Student: What is the target?

Tutor: It is the damage-inducible protein DinB from Ignavibacteriota, possibly just one domain of it.

Student: And the site?

Tutor: It lies mainly on helices near the two ends of the target's chain, with some loops alongside. All structures and binding outcomes here come from computation, not measurement.

Student: The target sequence is: MDRTLSVNQLINIRKSILEAISNLSDDDLLKIPNGFKNNTLWNLGHIIAVQQSLHYMLSGLEMQISKDFLKSFRKGSSPNEWGEIPNIAEVKKLFIELPEILLNDINSNKFIKYRPYKSETNLIISNIDEALLFNLFHEGIHCGIILSQIKFLD

The starting design, a 68-residue minibinder, is: SSLSLEEIAFFIAAFFQSLLSGSKKSSKDAFAGLSDEERKELEKILLEYFEEEGGSPEAFEELKKLFS

Folding the sequences together gives this model.
């Protein structure tokens, strides 16, 4: 199995998302469009938080996001509950940097053990290769949500 | 029964690779090899995740245009 192909696909998805939001103002990123439960910034952070959880936390490795970042963006959180607005520049920076770090860590064979995880659709993820595949699916869903949120800003 | 994790991830990755190419026709073709039953199963899985992750039903209908 070619793990590098999976990570390069992830990098391409992240670049596509950044291009799609490149003309949004900070206010656009923070607006919750009618019919949505969250905003574009939340989706960017959520993509980061879930990728770090699936690949690093479940591998017993230290995540490269803070506990406060995780609290702001984990499943079940909401922009309506933010006491302090997350740093937008930091979210965008991590969004582009963390997949490159993942590529380096994959190539360095850092992913040895894995804590099995059961997804919402009852898929069991038991190793880094399955986590790489599931994360592509998850980031694709949130890419679709972001593209739809952009359309509904008007 | 049904689609495995690997099959779901493959078709979603193919869909986004097609979307990254900038061709709406290529995006629709990402699912061309699926039976009608498999397409419906994938669509149901995507809708369930889309709604759970905070997508609206209206937003999902817009995304569905890429499948058809």
């Amino acid at each position: 199995m070619d793990r590098t192909l999976s990570v390069n696909q992830l990098i391409n998805i992240r670049k596509s998302i950044l291009e799609a939001i490149s003309n949004l103002s900070d206010d656009d990123l923070l607006k919750i469009p009618n019919g949505f439960k969250n905003n574009t910034l939340w989706n960017l952070g959520h993509i980061i938080a879930v990728q770090q959880s699936l690949h690093y936390m479940l591998s017993g490795l230290e995540m490269q996001i803070s506990k406060d970042f995780l609290k702001s963006f984990r499943k079940g959180s909401s922009p309506n509950e933010w006491g302090e607005i997350p740093n937008i520049a930091e979210v965008k920076k991590l969004f582009i940097e963390l997949p490159e770090i993942l590529l380096n860590d994959i190539n360095s064979n850092k992913f040895i053990k894995y804590r099995p995880y059961k997804s919402e659709t009852n898929l069991i993820i038991s190793n880094i290769d399955e986590a790489l595949l599931f994360n592509l699916f998850h980031e694709g869903i949130h890419c679709g949500i972001i593209l739809s949120q952009i359309k509904f800003l008007d | 029964s049904s689609l495995s994790l690997e099959e779901i991830a493959f078709f979603i990755a193919a869909f986004f690779q097609s979307l990254l190419s900038g061709s709406k026709k290529s995006s629709k073709d990402a699912f061309a090899g699926l039976s009608d039953e498999e397409r419906k199963e994938l669509e149901k899985i995507l809708l369930e995740y889309f709604e759970e992750e905070g997508g609206s039903p209206e937003a999902f209908e817009e995304l569905k245009k890429l499948f058809s």

Each step changes the best binder so far, the parent. The first is L5F/L46G, in helices 1 and 2. The start has no reliable pose, so neither leucine has known contacts. What is the predicted effect on binding?

Tutor: Improvement, and a large one, so this becomes the parent. Binder F5 nestles against target L123, L133, F134 and F137, while G46 only grazes target I141. An aromatic ring plausibly anchors the binder on that hydrophobic patch, though the two changes aren't separated.

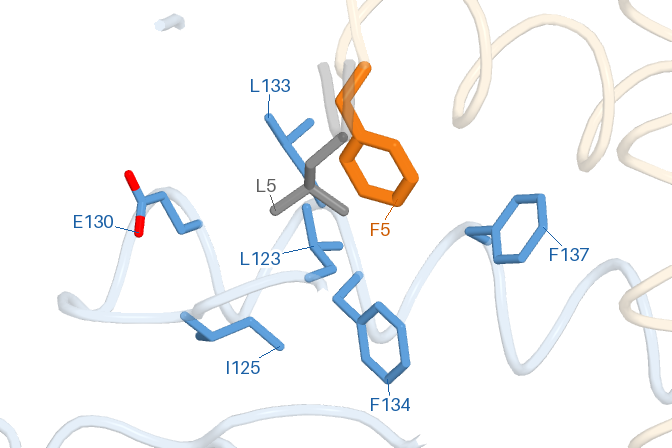
L5F beside target L123, L133, F134 and F137, with the old side chain gray, the new one orange and target residues blue. Dashes in these pictures mark polar contacts in a single prediction; the text follows the consensus of the predictions, so the two can differ.

Student: Next is L20A/S56T. Binder L20, in helix 1, lies against target I17, A20, C143 and L147, and loop residue S56 has no lasting contact. Keep or toss?

Tutor: Keep; predicted binding improves, and both changes carry forward. Binder A20 meets target S16 and L147, and T56 brushes target G35. Binder F16 gains target C143, although binder Q17 loses hydrogen bonds to target Q9 and N12. A smaller nonpolar residue at 20 may let the helix settle better.

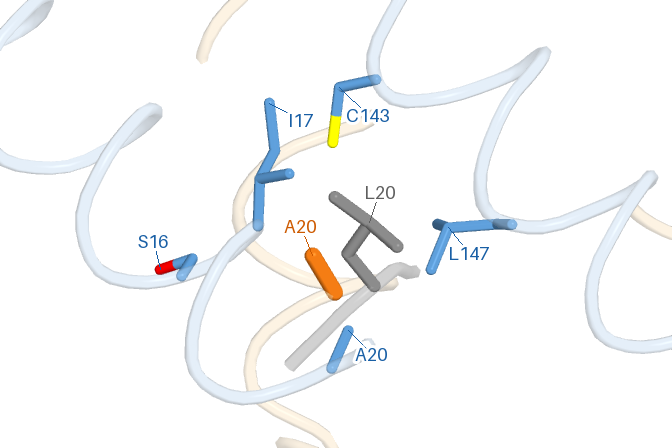
L20A with target S16, I17, A20, C143 and L147.

Student: In helix 1, I8 rests on target F137 and A14 hardly reaches target Q9. Is I8Y/A14R likely to make the binder stickier?

Tutor: No, it is predicted to be far less sticky. Y8 nearly loses F137, and R14 gets no better hold on Q9. Tyrosine may fit poorly where the branched isoleucine sat.

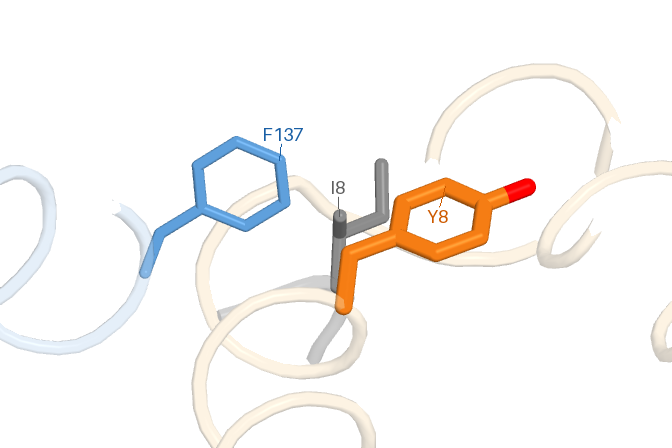
I8Y with target F137.

Student: Binder Q17 touches target I13 and hydrogen-bonds to target S16, and binder A20 meets target S16 and L147. What is the forecast for Q17W/A20Y?

Tutor: Decline, and a steep one. No reliable pose remains. Two bulky rings on this closely fitted face of helix 1 probably leave it no room to dock.

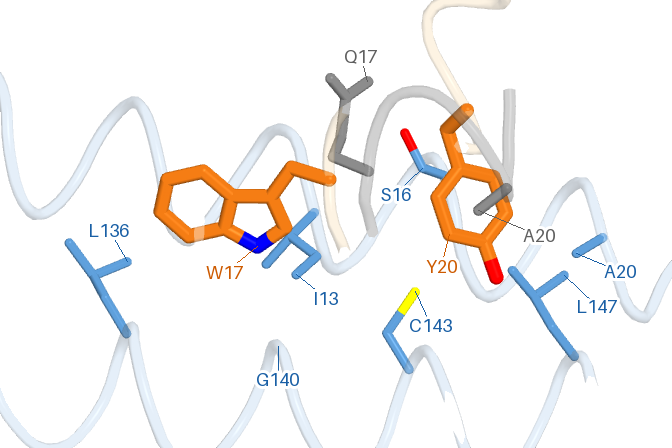
Q17W/A20Y with target I13, S16, A20 and L147.

Student: Loop residue G54 skims target F36 and I145, and A59, in helix 3, skims target F36, S148 and F152. Keep or toss G54L/A59M?

Tutor: Toss; modelled binding is much worse, without a dependable pose. Light contact need not mean spare room, and the loop may need a backbone shape that glycine allows.

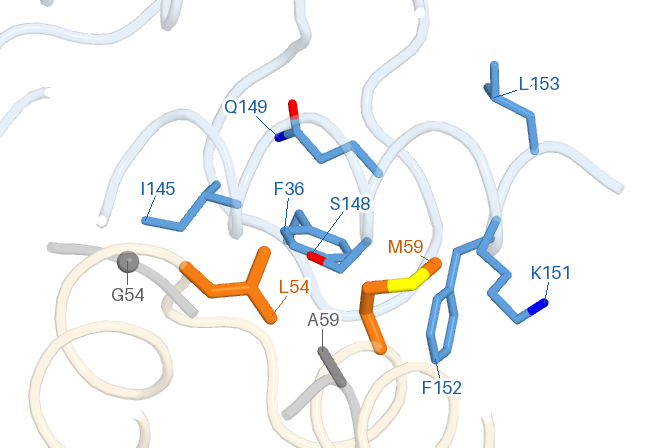
G54L/A59M with target F36, I145, S148 and F152.

Student: F10, in helix 1, sits against target L5, S6, Q9, L133 and L136. L63, in helix 3, covers target G144, L147 and S148. Would F10K/L63F be stickier?

Tutor: No, likely far less sticky. The pose shifts, K10 finds no stable partner, and F63 lies on target I141 and G144. Binder I12 and F16 both lose I141. Trading a well-buried ring for a charge probably costs a lot, though F63 may share the blame.

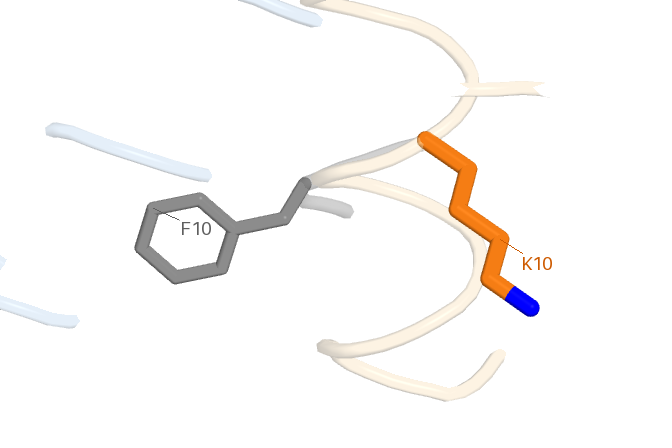
F10K, with no target residue near enough to draw.

Student: I12, in helix 1, contacts target F137 and I141, and L63 still covers target G144, L147 and S148. A verdict on I12L/L63E?

Tutor: Decline, a large one in the prediction. L12 keeps only F137. E63 stays on G144 and hydrogen-bonds to S148, but gives up L147, as F63 did. Binder F5 and I8 also lose F137. Side-chain shape seems to matter, and a new hydrogen bond apparently cannot repay the lost packing.

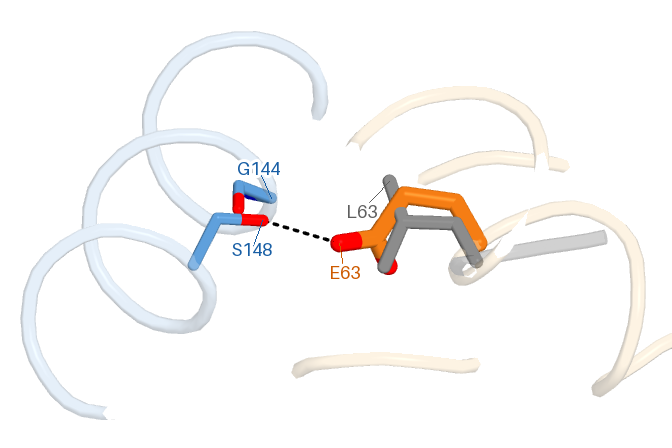
L63E with target G144 and S148.

Student: Binder F5 occupies the patch of target L123, L133, F134 and F137, and A13, also in helix 1, touches target L136. Keep or toss F5R/A13G?

Tutor: Toss; computed binding falls sharply. R5 leaves the patch and hydrogen-bonds to the backbone of target T121, while G13 merely grazes target F137. A charge is a poor match for that greasy surface, and glycine may also loosen the helix.

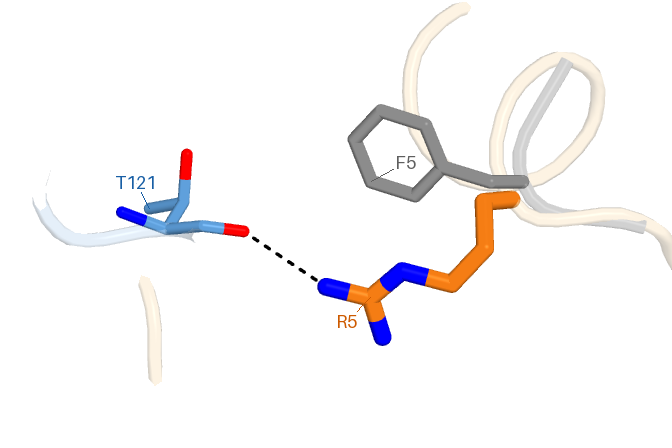
F5R with target T121.

Student: E53, in helix 2, hydrogen-bonds to target H138 and H142 and lies against target I141. T56 brushes target G35. Is E53Y/T56Q stickier?

Tutor: No, far less so by prediction. Y53 touches the same residues plus target I145, and Q56 bonds to the backbone of G35, but the histidine hydrogen bonds vanish. Those histidines seem to prefer a carboxylate to extra bulk.

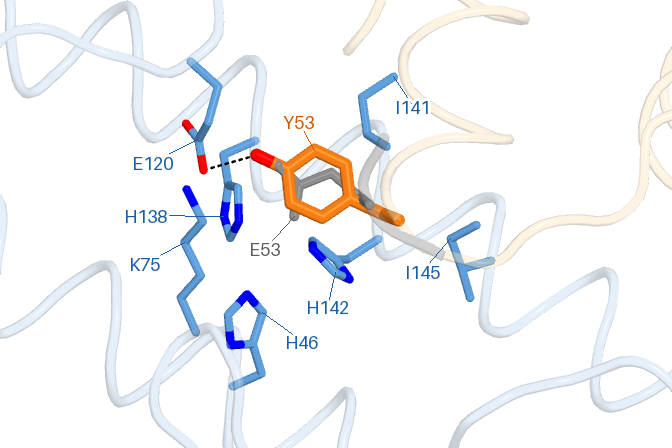
E53Y with target H138, I141, H142 and I145.

Student: F50, in helix 2, rests on target G144 and I145, and E53 has those histidine bonds. How would you sum up F50V/E53I?

Tutor: A severe predicted decline, with no trustworthy pose. Isoleucine cannot bond to the histidines, and valine has less reach than phenylalanine. Both also favor helices less, so either change could be responsible.

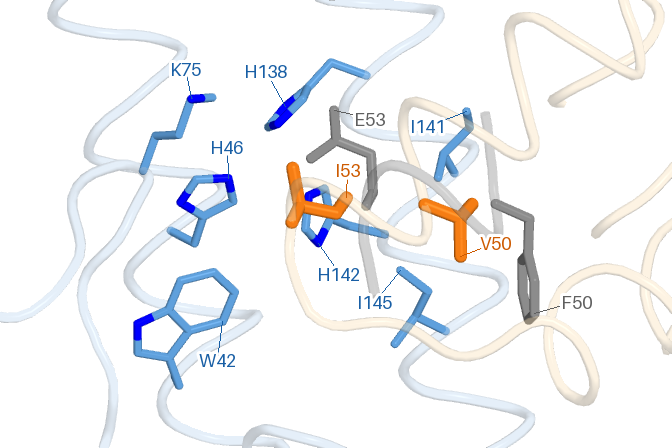
F50V/E53I with target H138, I141, H142 and I145.

Student: A9, in helix 1, touches target F137. Y49, in helix 2, contacts target T121, F137 and I141, with a hydrogen bond to T121. Keep or toss A9G/Y49F?

Tutor: Toss; expected binding is far weaker. F49 keeps the packing but lacks the hydroxyl for that bond. G9 scarcely reaches F137, and binder F5 loses it. Even a methyl group and a hydroxyl may matter here.

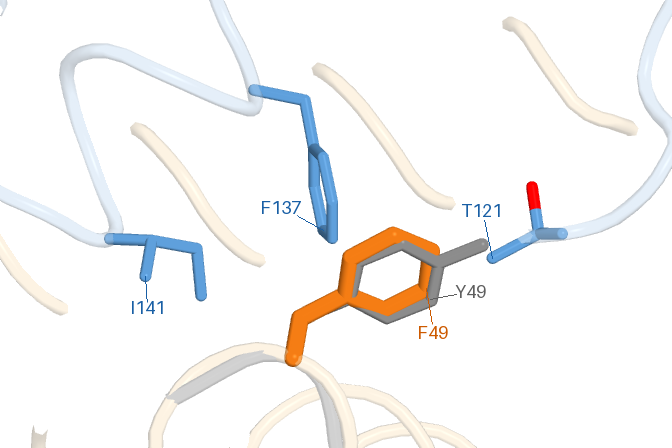
Y49F with target T121, F137 and I141.

Student: Now Y49F/G55N. Y49 has the same contacts, and loop residue G55 just grazes target I145. Any stickier?

Tutor: No, again predicted to be much less sticky. F49 adds target H138 and N55 meets target F36, but the T121 bond is gone, and binder F16 and E53 lose target I141. The shared loss points to the hydroxyl, although Y49F never appears alone.

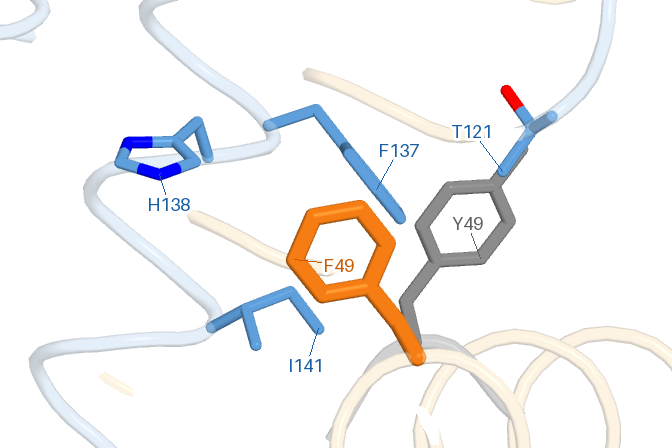
Y49F with target T121, F137, H138 and I141.

Student: E52, in helix 2, forms a salt bridge with target K75 but sits near the like-charged target E120. E58, in helix 3, leans on target F152. A verdict on E52R/E58A?

Tutor: Improvement, says the prediction, and this is the new parent. R52 lies against target T121, and A58 hardly touches F152. Relief from repulsion by E120 may outweigh the lost salt bridge, or the helix-friendly alanine may help.

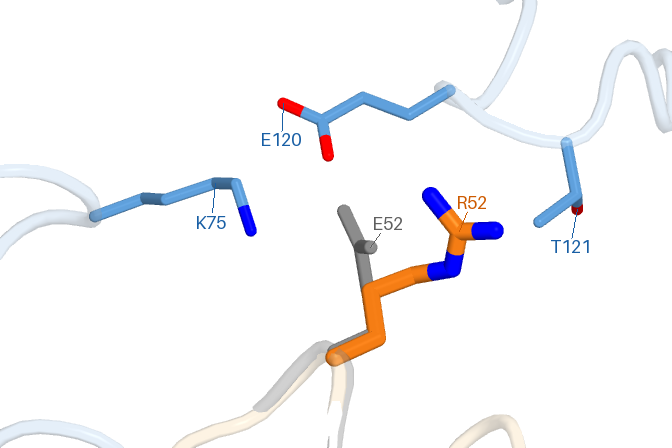
E52R with target K75, E120 and T121.

Student: Binder I8 rests on target F137, and Q17 touches target I13 and bonds to target S16. Keep or toss I8V/Q17L?

Tutor: Toss; predicted binding drops a long way. V8 still reaches F137 and L17 meets target N12 and I13, but the S16 bond disappears. Binder F10 also loses target L5, S6 and L133. Glutamine's polar tip may help hold helix 1 in place.

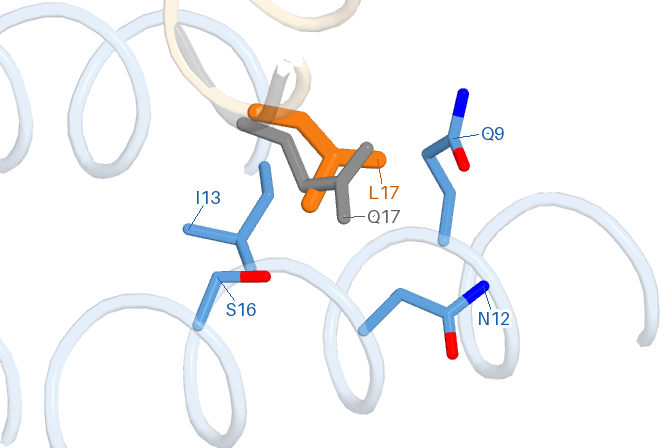
Q17L with target Q9, N12, I13 and S16.

Student: Binder A14 hardly reaches target Q9, and G46 only grazes target I141. Is A14N/G46L likely to be stickier?

Tutor: No, likely about unchanged, so the parent stays. N14 hydrogen-bonds to Q9, and L46 is as marginal as the glycine. Since restoring this leucine costs little, at least alongside N14, the first step's gain probably came mostly from F5.

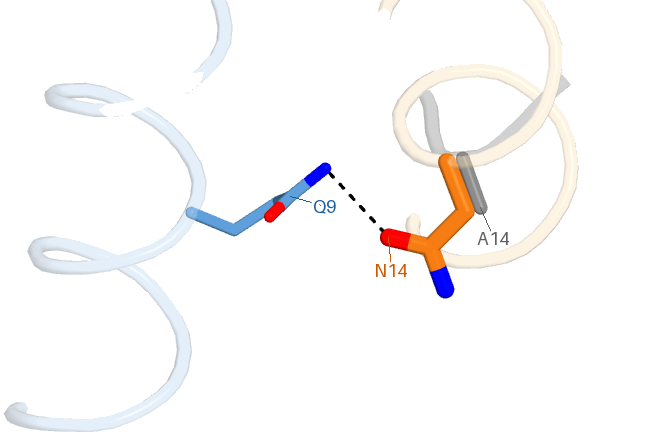
A14N with target Q9.

Student: Binder F5 sits on target L123, L133, F134 and F137, and binder A20 on target S16 and L147. A verdict on F5Y/A20S?

Tutor: Decline, and the predicted drop is large. Y5 keeps only L123 and F134, while S20 retains alanine's contacts. Each change adds a hydroxyl beside nonpolar surface, where shedding water is probably costly.

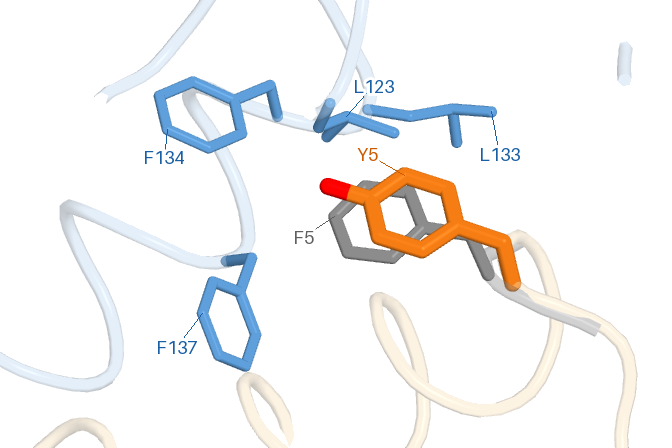
F5Y with target L123, L133, F134 and F137.

Student: Which design comes out best overall?

Tutor: The one carrying L5F/L20A/L46G/E52R/S56T/E58A. It has a confidently modelled interface and is predicted to bind far better than the start.

Its sequence is: SSLSFEEIAFFIAAFFQSLASGSKKSSKDAFAGLSDEERKELEKIGLEYFEREGGTPAAFEELKKLFS

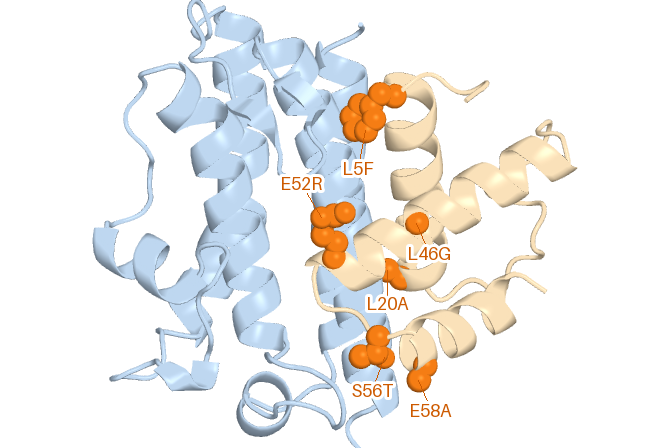
The final complex, with the target pale blue, the binder pale orange and side chains that differ from the start as orange spheres.

Student: So what does this target want from a binder?

Tutor: The changes came in pairs, so single positions are inferences, but the predictions favor a closely fitted hydrophobic face. That means phenylalanine at binder position 5 for the patch around target L133 and F134, and at 10 for target L133 and L136. Binder I8, A9 and I12 surround target F137, while F16 and F50 cover the region around target G144. Leucine seems best of those tried at 63, and small alanine at 20.

They also favor a few well-placed polar groups: binder Q17 for target S16, the Y49 hydroxyl for target T121, and the E53 carboxylate for target H138 and H142. Arginine looks preferable to glutamate at 52, near target E120, while 46 seems tolerant.

They disfavor charges or hydroxyls on the hydrophobic anchors, bulky rings at 17 and 20, glycine in place of the contacting alanines of helix 1, and larger residues at 54, 55 and 59. Extra contacts elsewhere do not appear to make up for those losses.